# Mutating a nanobody against a phosphate ABC transporter substrate-binding protein

The target was a phosphate ABC transporter substrate-binding protein from Gammaproteobacteria.

Target sequence: MKLIFIVLFVLVTQQSYANGRIVVVVSDQSGIESLDNQQVANIFLARTKIFPNGNHAIPVELNDNNIRSLFYQGISGKTPSQLNAYWTTLVFTGKGKPPKRISDNEKLYNQLIENPDTIGYIFENQIHDKKLKVVYRFP

Starting nanobody (numbered sequentially, like the target): QVQLVESGGGLVRTGGSLRLSCAASGSFFARYAVKWYRQAPGLQREWIATIYRRRGPDYASSVEGRFTGSRENEETVYLYLNNLEPEDTAVYYCEVWNWDIDEDYWGQGTQVTVSS

The two are predicted to dock like this:
């Protein structure tokens, strides 16, 4: 009985690590070195359009519902349906819009390194050079 | 309507050099990076260089040290091809991705032929 619990616990945790940690990244040319949870949430929920240093912040994301669901659950506690309702209200009232969705990983990566005002989230194992800088890691 | 136009291809002997150009109207290259690709007969299109706006270029290992990309201005980007070899024979393309509207723009290509 105890061995079965250990095996199940290891399988669950190992599956989580196999997919990798989601990290929030900016260009290495960005002036931002780190952000806390609330600062990340404020940018990605369109509560602010600026970084803490006053520079413009342009949130971008992969057009992939799986990583998006994981990210917004982690940063805000919103389910996909709660997130959709949130964006529907903001868009209809003119108070904001969701992050720009980019069609594939390579284009997302290139946009993040090209424009120091952009901020995105990716799996940490997708970082393959020093042109991106991690500014937030999920606990 | 934006059009990319490559030029500067031609016939050159092994060890020779060429300068390719990619031109676009307006200030198009002020906003977007330019990628260079090539396609040799019977092969898949190969990425060879990325000319960023605010950092040094990246190159494929097959051309690094021999090819140099640079920005002339907001309408023109160059790719300098040095120490050319017969395996560099290909049609060379420039490409820009307009991330604002998720559209890719390609030039018509310019032929480079390297004789032994």
């Amino acid at each position: 009985m105890k061995l079965i619990f250990i095996v199940l616990f290891v399988l669950v945790t190992q599956q989580s690590y196999a997919n990798g940690r989601i990290v929030v990244v900016v260009s290495d040319q960005s002036g931002i070195e780190s952000l806390d949870n609330q600062q990340v949430a404020n940018i990605f929920l369109a509560r602010t359009k600026i970084f803490p240093n006053g520079n413009h912040a342009i949130p971008v994301e992969l057009n992939d519902n799986n990583i998006r669901s994981l990210f917004y659950q982690g940063i805000s506690g919103k389910t996909p349906s709660q997130l959709n309702a949130y964006w529907t209200t903001l868009v209809f009232t003119g108070k904001g819009k969701p992050p720009k969705r980019i069609s594939d990983n390579e284009k997302l990566y290139n946009q993040l390194i090209e424009n120091p005002d952009t901020i995105g989230y990716i799996f940490e194992n997708q970082i393959h050079d020093k042109k991106l800088k991690v500014v937030y890691r999920f606990p | 309507q934006v059009q990319l136009v490559e030029s500067g291809g031609g016939l050159v002997r092994t060890g020779g050099s060429l300068r390719l150009s990619c031109a676009a109207s307006g200030s198009f290259f002020a906003r977007y990076a330019v990628k260079w690709y090539r396609q040799a007969p019977g092969l898949q299109r190969e990425w060879i260089a990325t000319i960023y706006r605010r950092r040094g270029p990246d190159y494929a290992s097959s051309v690094e040290g021999r090819f140099t990309g640079s920005r002339e201005n907001e309408e023109t980007v160059y790719l300098y091809l040095n120490n050319l070899e017969p395996e560099d024979t290909a049609v060379y393309y420039c490409e820009v991705w307009n991330w604002d509207i998720d559209e890719d723009y390609w030039g018509q290509g310019t032929q480079v032929t390297v004789s032994s």

All structures and binding changes came from a computational model's assessment of predicted interfaces, not from measurement.

## 1. A33Q, R54Y and R55W

The first round mutated the nanobody's A33, in CDR1, and R54 and R55, in CDR2. A33 had rested against target E114, while R54 touched P116 and hydrogen-bonded to Q29 through its backbone. R55 formed a salt bridge with target D28, hydrogen-bonded to S27 and the I113 backbone, and lay against K131.

The combination was computed to be unfavorable, and the starting sequence remained the working design. No reliable binding pose emerged, and no single mutation could be blamed.

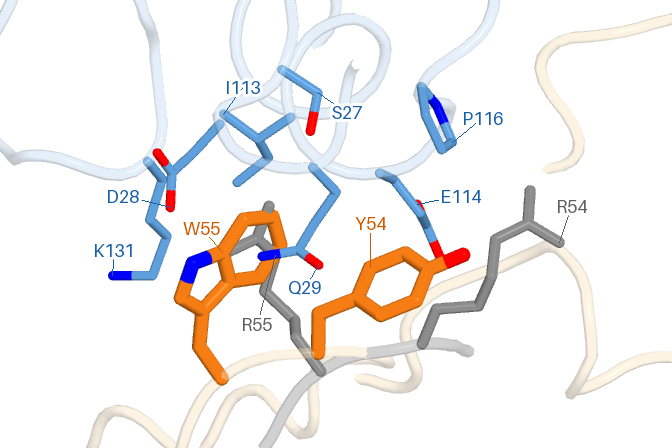
R55W and R54Y near target S27, D28, Q29 and P116, with old side chains gray, new ones orange and target residues blue. The close-ups each come from a single predicted structure, whose polar contacts are dashed; the text goes by what most predictions agree on, which may be fewer bonds.

## 2. R55W

This round replaced only R55, the partner of target S27, D28, I113 and K131. The variant was less likely to bind, by the model, and was dropped. It could not be placed with confidence, suggesting that in this background tryptophan did not compensate for arginine's charge pairing and hydrogen bonds.

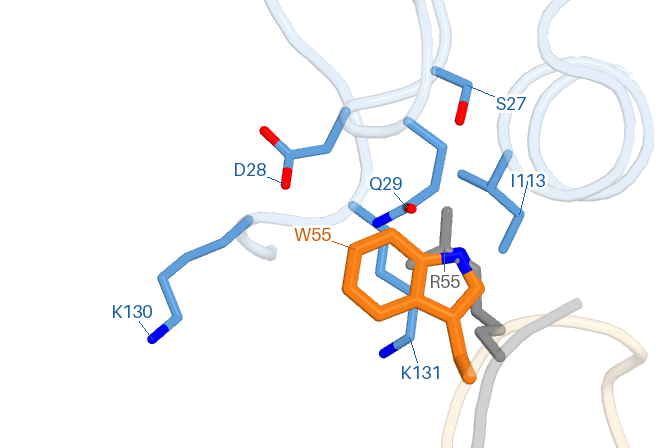
R55W beside target S27, D28, I113 and K131.

## 3. A33Q

The small A33, packed against target E114, became glutamine. Predicted binding was essentially unchanged, and the working design stood. The new amide hydrogen-bonded to E114, but that alone apparently added little.

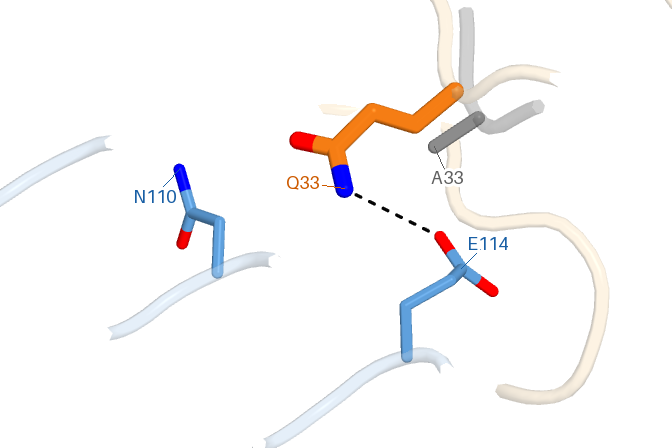
A33Q with target N110 and E114.

## 4. F29L, A33Q and R55W

Here the mutations at A33, beside target E114, and R55, paired with target D28, were joined by one at F29, a CDR1 residue with no consistent target contact. Together they were computed to be highly favorable and gave a new working design.

Q33 packed against and hydrogen-bonded to both N110 and E114 on a target helix. W55 hydrogen-bonded to D28 and spread its ring across D28, Q29, I113 and K131. Nanobody Y52, R54 and W97 gained packing against target K131, Q29 and N110, respectively. Meanwhile, R54 lost its backbone bond to Q29, and the salt bridges from R53 to target E114 and from D58 to target K131 disappeared.

Broader packing seemed to outweigh the lost charge pairs. L29 still made no regular contact, though it may have influenced loop shape. Since neither A33Q nor R55W had helped alone, the credit belonged to the combination.

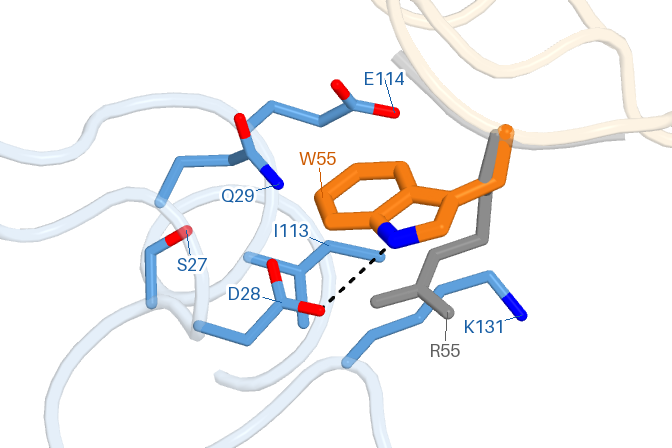
R55W among target D28, Q29, I113 and K131, with the old binder superimposed on the new pose.

## 5. Y52F, D58E and D102S

Nanobody Y52 had packed against target I113 and K131. D58 only grazed K131, as D102 in CDR3 did K100 and K107. Mutating all three was computed to be roughly neutral, and none was retained.

F52 preserved the packing, S102 hydrogen-bonded to K100, and E58 formed a salt bridge with K131. However, E58 also approached the like-charged target D129, and nanobody W97 lost contact with Q111, so gains and losses may have cancelled.

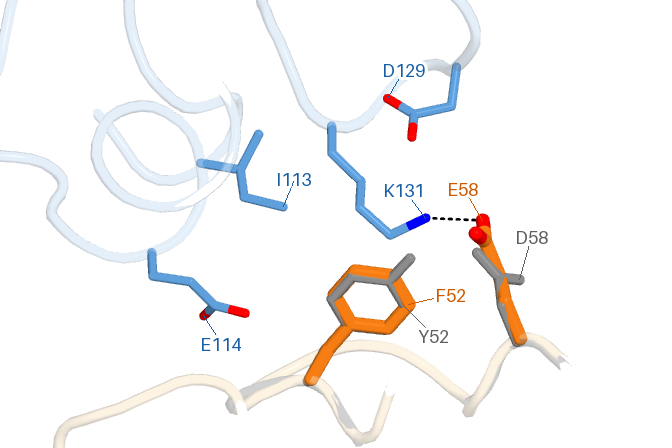
Y52F and D58E near target I113, D129 and K131.

## 6. Q33I, R54H and D58N

In the working design, Q33 bonded to target N110 and E114, R54 touched Q29 and bonded to the E114 backbone, and D58 brushed K131. With these mutations, the model found binding far less likely, and they were discarded. No dependable pose was obtained. Isoleucine could not supply glutamine's side-chain hydrogen bonds, a plausible but unisolated cause.

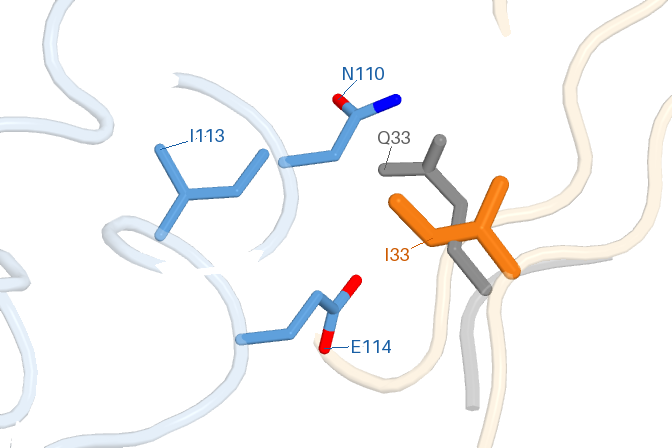
Q33I next to target N110, I113 and E114.

## 7. Y52D, R54Q and W55D

These mutations fell in CDR2, where Y52, R54 and W55 collectively covered target D28, Q29, I113 and K131. They were computed to be strongly unfavorable and were not kept. The pose was uncertain. Replacing aromatic rings with aspartates probably removed packing around I113 and brought negative charge toward D28.

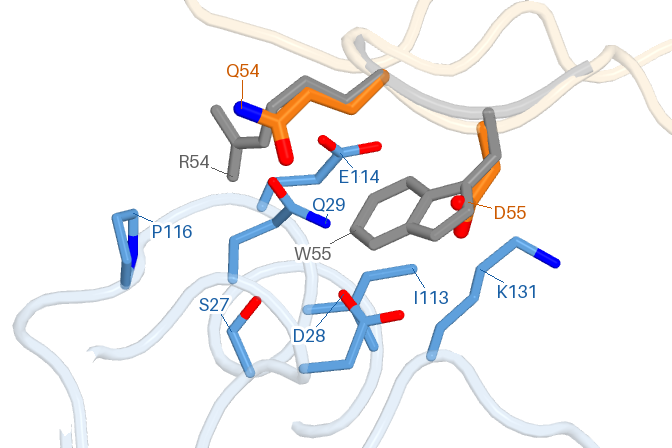
W55D and R54Q near target D28, Q29, I113 and E114, with the variant overlaid on the earlier pose.

## 8. Q33S, R54Q and D58A

This round shortened Q33, the partner of target N110 and E114, along with R54 beside Q29 and D58 at the edge of K131. By the model, the variant was much less likely to bind, leaving the working design in place. It had no convincing pose. Serine may have been too short to bridge N110 and E114, although the other mutations could also have contributed.

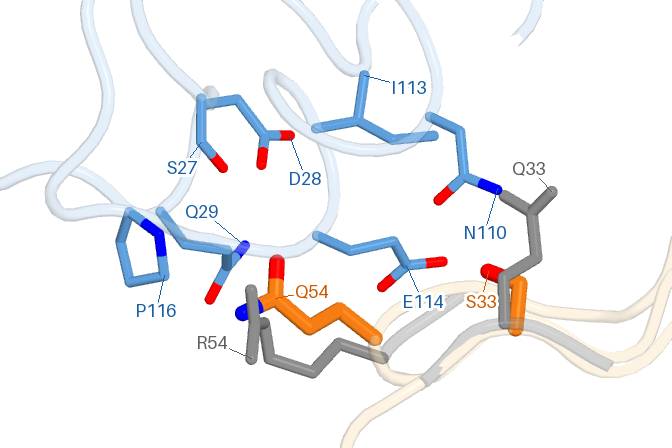
R54Q and Q33S near target Q29, N110 and E114, with the variant overlaid on the earlier pose.

## 9. R54Y

Nanobody R54, which lay against target Q29 and hydrogen-bonded to the E114 backbone, became tyrosine. The mutation was computed to be favorable and entered the working design.

Y54 gave up that hydrogen bond but packed against Q29, E114 and P116, a surface that likely suited a flat ring. This design differed from the round 1 variant only by F29L, which implicated L29 in supporting the arrangement despite its lack of steady target contact.

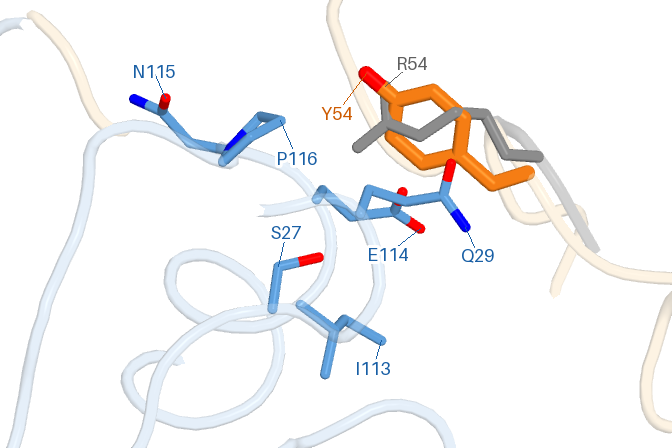
R54Y against target Q29, E114 and P116.

## 10. D100Q

D100, in the nanobody's CDR3, made only marginal contact with target K100. Its replacement by glutamine proved highly unfavorable in the computation and was rejected. No trustworthy pose remained. So slight a contact did not explain the loss; the aspartate may have shaped the loop or offset nearby positive charge.

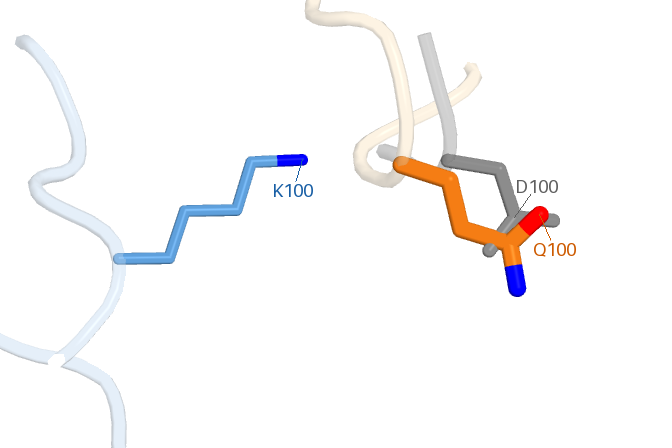
D100Q near target K100.

## 11. R53L

Nanobody R53 had packed against target E114, with hydrogen bonds involving the backbone of each residue. Leucine here made binding far less likely, by the model, so arginine stayed. The variant's placement was unresolved, perhaps because a nonpolar side chain could neither bond to the E114 backbone nor complement that residue's charge.

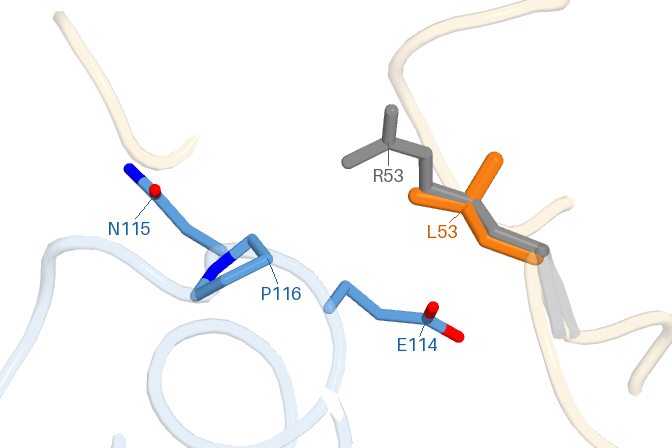
R53L near target E114, N115 and P116, with the variant overlaid on the earlier pose.

## 12. Q33A, Y54R and W55R

This round restored three starting residues while keeping L29. Q33 had engaged target N110 and E114, Y54 covered Q29, E114 and P116, and W55 spanned D28, Q29, I113 and K131. The reversal was computed to be strongly unfavorable and was set aside.

The pose shifted. R55 recovered its original contacts, including the D28 salt bridge, and R54 its backbone bond to Q29, but A33 scarcely reached E114. Nanobody Y52 lost target K131, W97 lost N110, and R53 lost its bond to the E114 backbone. L29 thus appeared insufficient without the glutamine and aromatic residues.

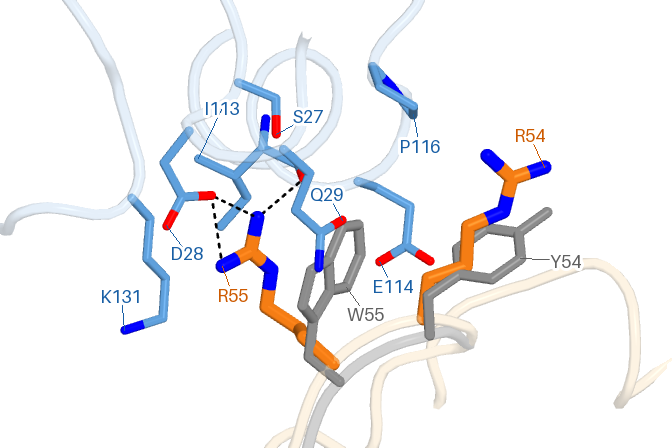
W55R and Y54R near target S27, D28, Q29 and K131, with the old binder superimposed on the new pose.

## 13. Y52F

The mutation removed only the hydroxyl of nanobody Y52, whose side chain lay against target I113, E114 and K131. The model judged the variant much less likely to bind, and tyrosine was retained.

F52 touched the same residues, so the contacts offered no explanation. The same mutation had been tolerated in round 5, alongside D58E and D102S and before R54Y, suggesting that the hydroxyl's value depended on context.

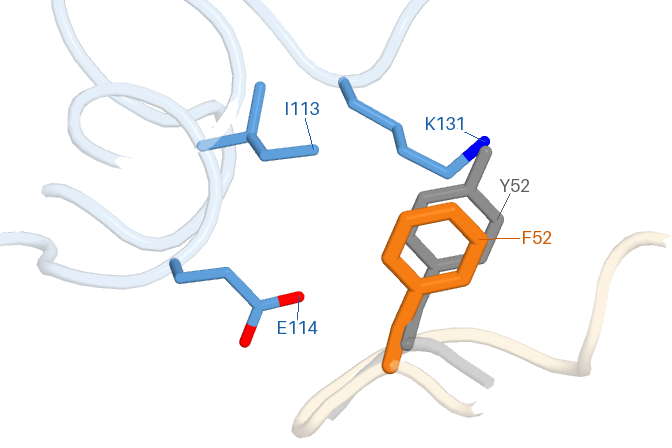
Y52F with target I113, E114 and K131.

## 14. W55I, W97Y and W99T

Three nanobody tryptophans were exchanged. W55 had covered the patch around target D28 and I113. In CDR3, W97 packed against I102, K107, N110 and Q111, while W99 touched Q111, E114 and N115 and bonded through its backbone to K100.

The set was computed to be very unfavorable and was not adopted. The model settled on no pose, possibly because the smaller side chains left too much surface uncovered.

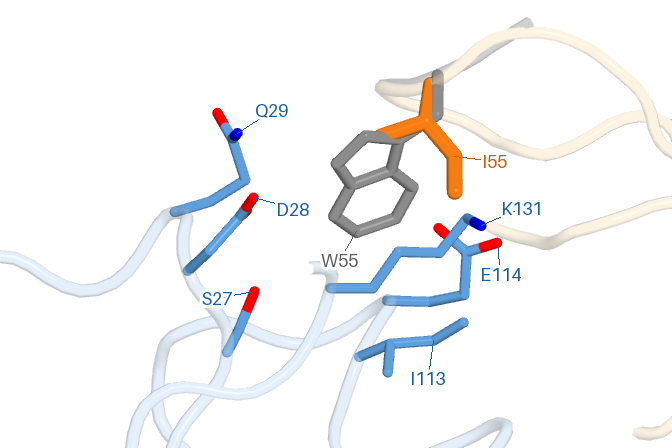
W55I near target D28, Q29, I113 and K131, with the variant overlaid on the earlier pose.

## 15. Y52P, W55F and D104E

Nanobody Y52 and W55 had shared target I113 and K131, while D104 in CDR3 formed a salt bridge with K107. Binding became far less likely with these mutations, by the model, and the working design was kept.

The pose was again unreliable. Proline may have distorted CDR2, phenylalanine lacked tryptophan's hydrogen-bond donor for D28, and glutamate may have misplaced the charge, but these effects were not separated.

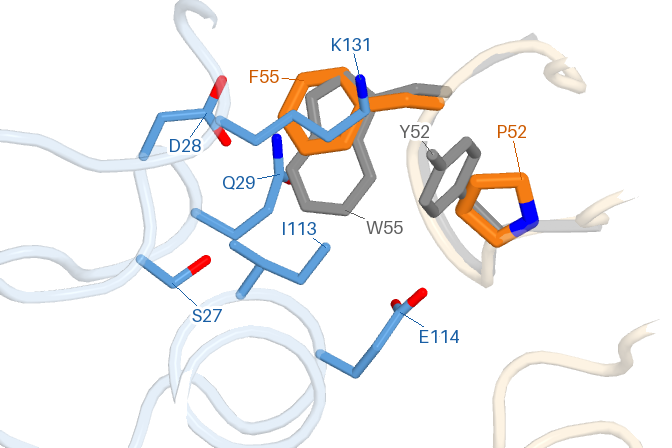
W55F and Y52P near target D28, I113, E114 and K131, with the variant overlaid on the earlier pose.

## What the predictions favored

The best design, from round 9, carried F29L, A33Q, R54Y and R55W. Its interface was confidently predicted, and it was far more likely to bind than the starting nanobody, by the model.

Final sequence: QVQLVESGGGLVRTGGSLRLSCAASGSFLARYQVKWYRQAPGLQREWIATIYRYWGPDYASSVEGRFTGSRENEETVYLYLNNLEPEDTAVYYCEVWNWDIDEDYWGQGTQVTVSS

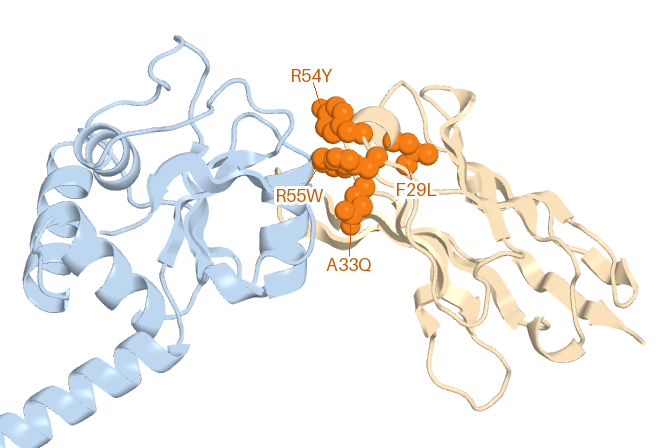
The whole final complex, with the target pale blue, the nanobody pale orange and side chains differing from the start as orange spheres.

The predictions favored broad aromatic packing around a polar anchor at target E114. Nanobody Q33 supplied an amide reaching both N110 and E114, and R53 held E114 through packing and hydrogen bonds. Y52, Y54 and W55 covered target I113 and the loop residues D28, Q29, P116 and K131. In CDR3, W97 and W99 lay along the target helix around Q111, with acidic D104 pairing with K107. L29 and D100 were also preferred, despite little or no target contact.

The model disfavored leucine at nanobody position 53, glutamine at 100 and, in the best design, phenylalanine at 52. Combinations that shrank the aromatic residues or replaced Q33 also fared poorly, and variants that gained a salt bridge brought no predicted improvement. Above all, the preferences were interdependent: W55 was computed to be unfavorable alone, yet highly favorable together with L29 and Q33.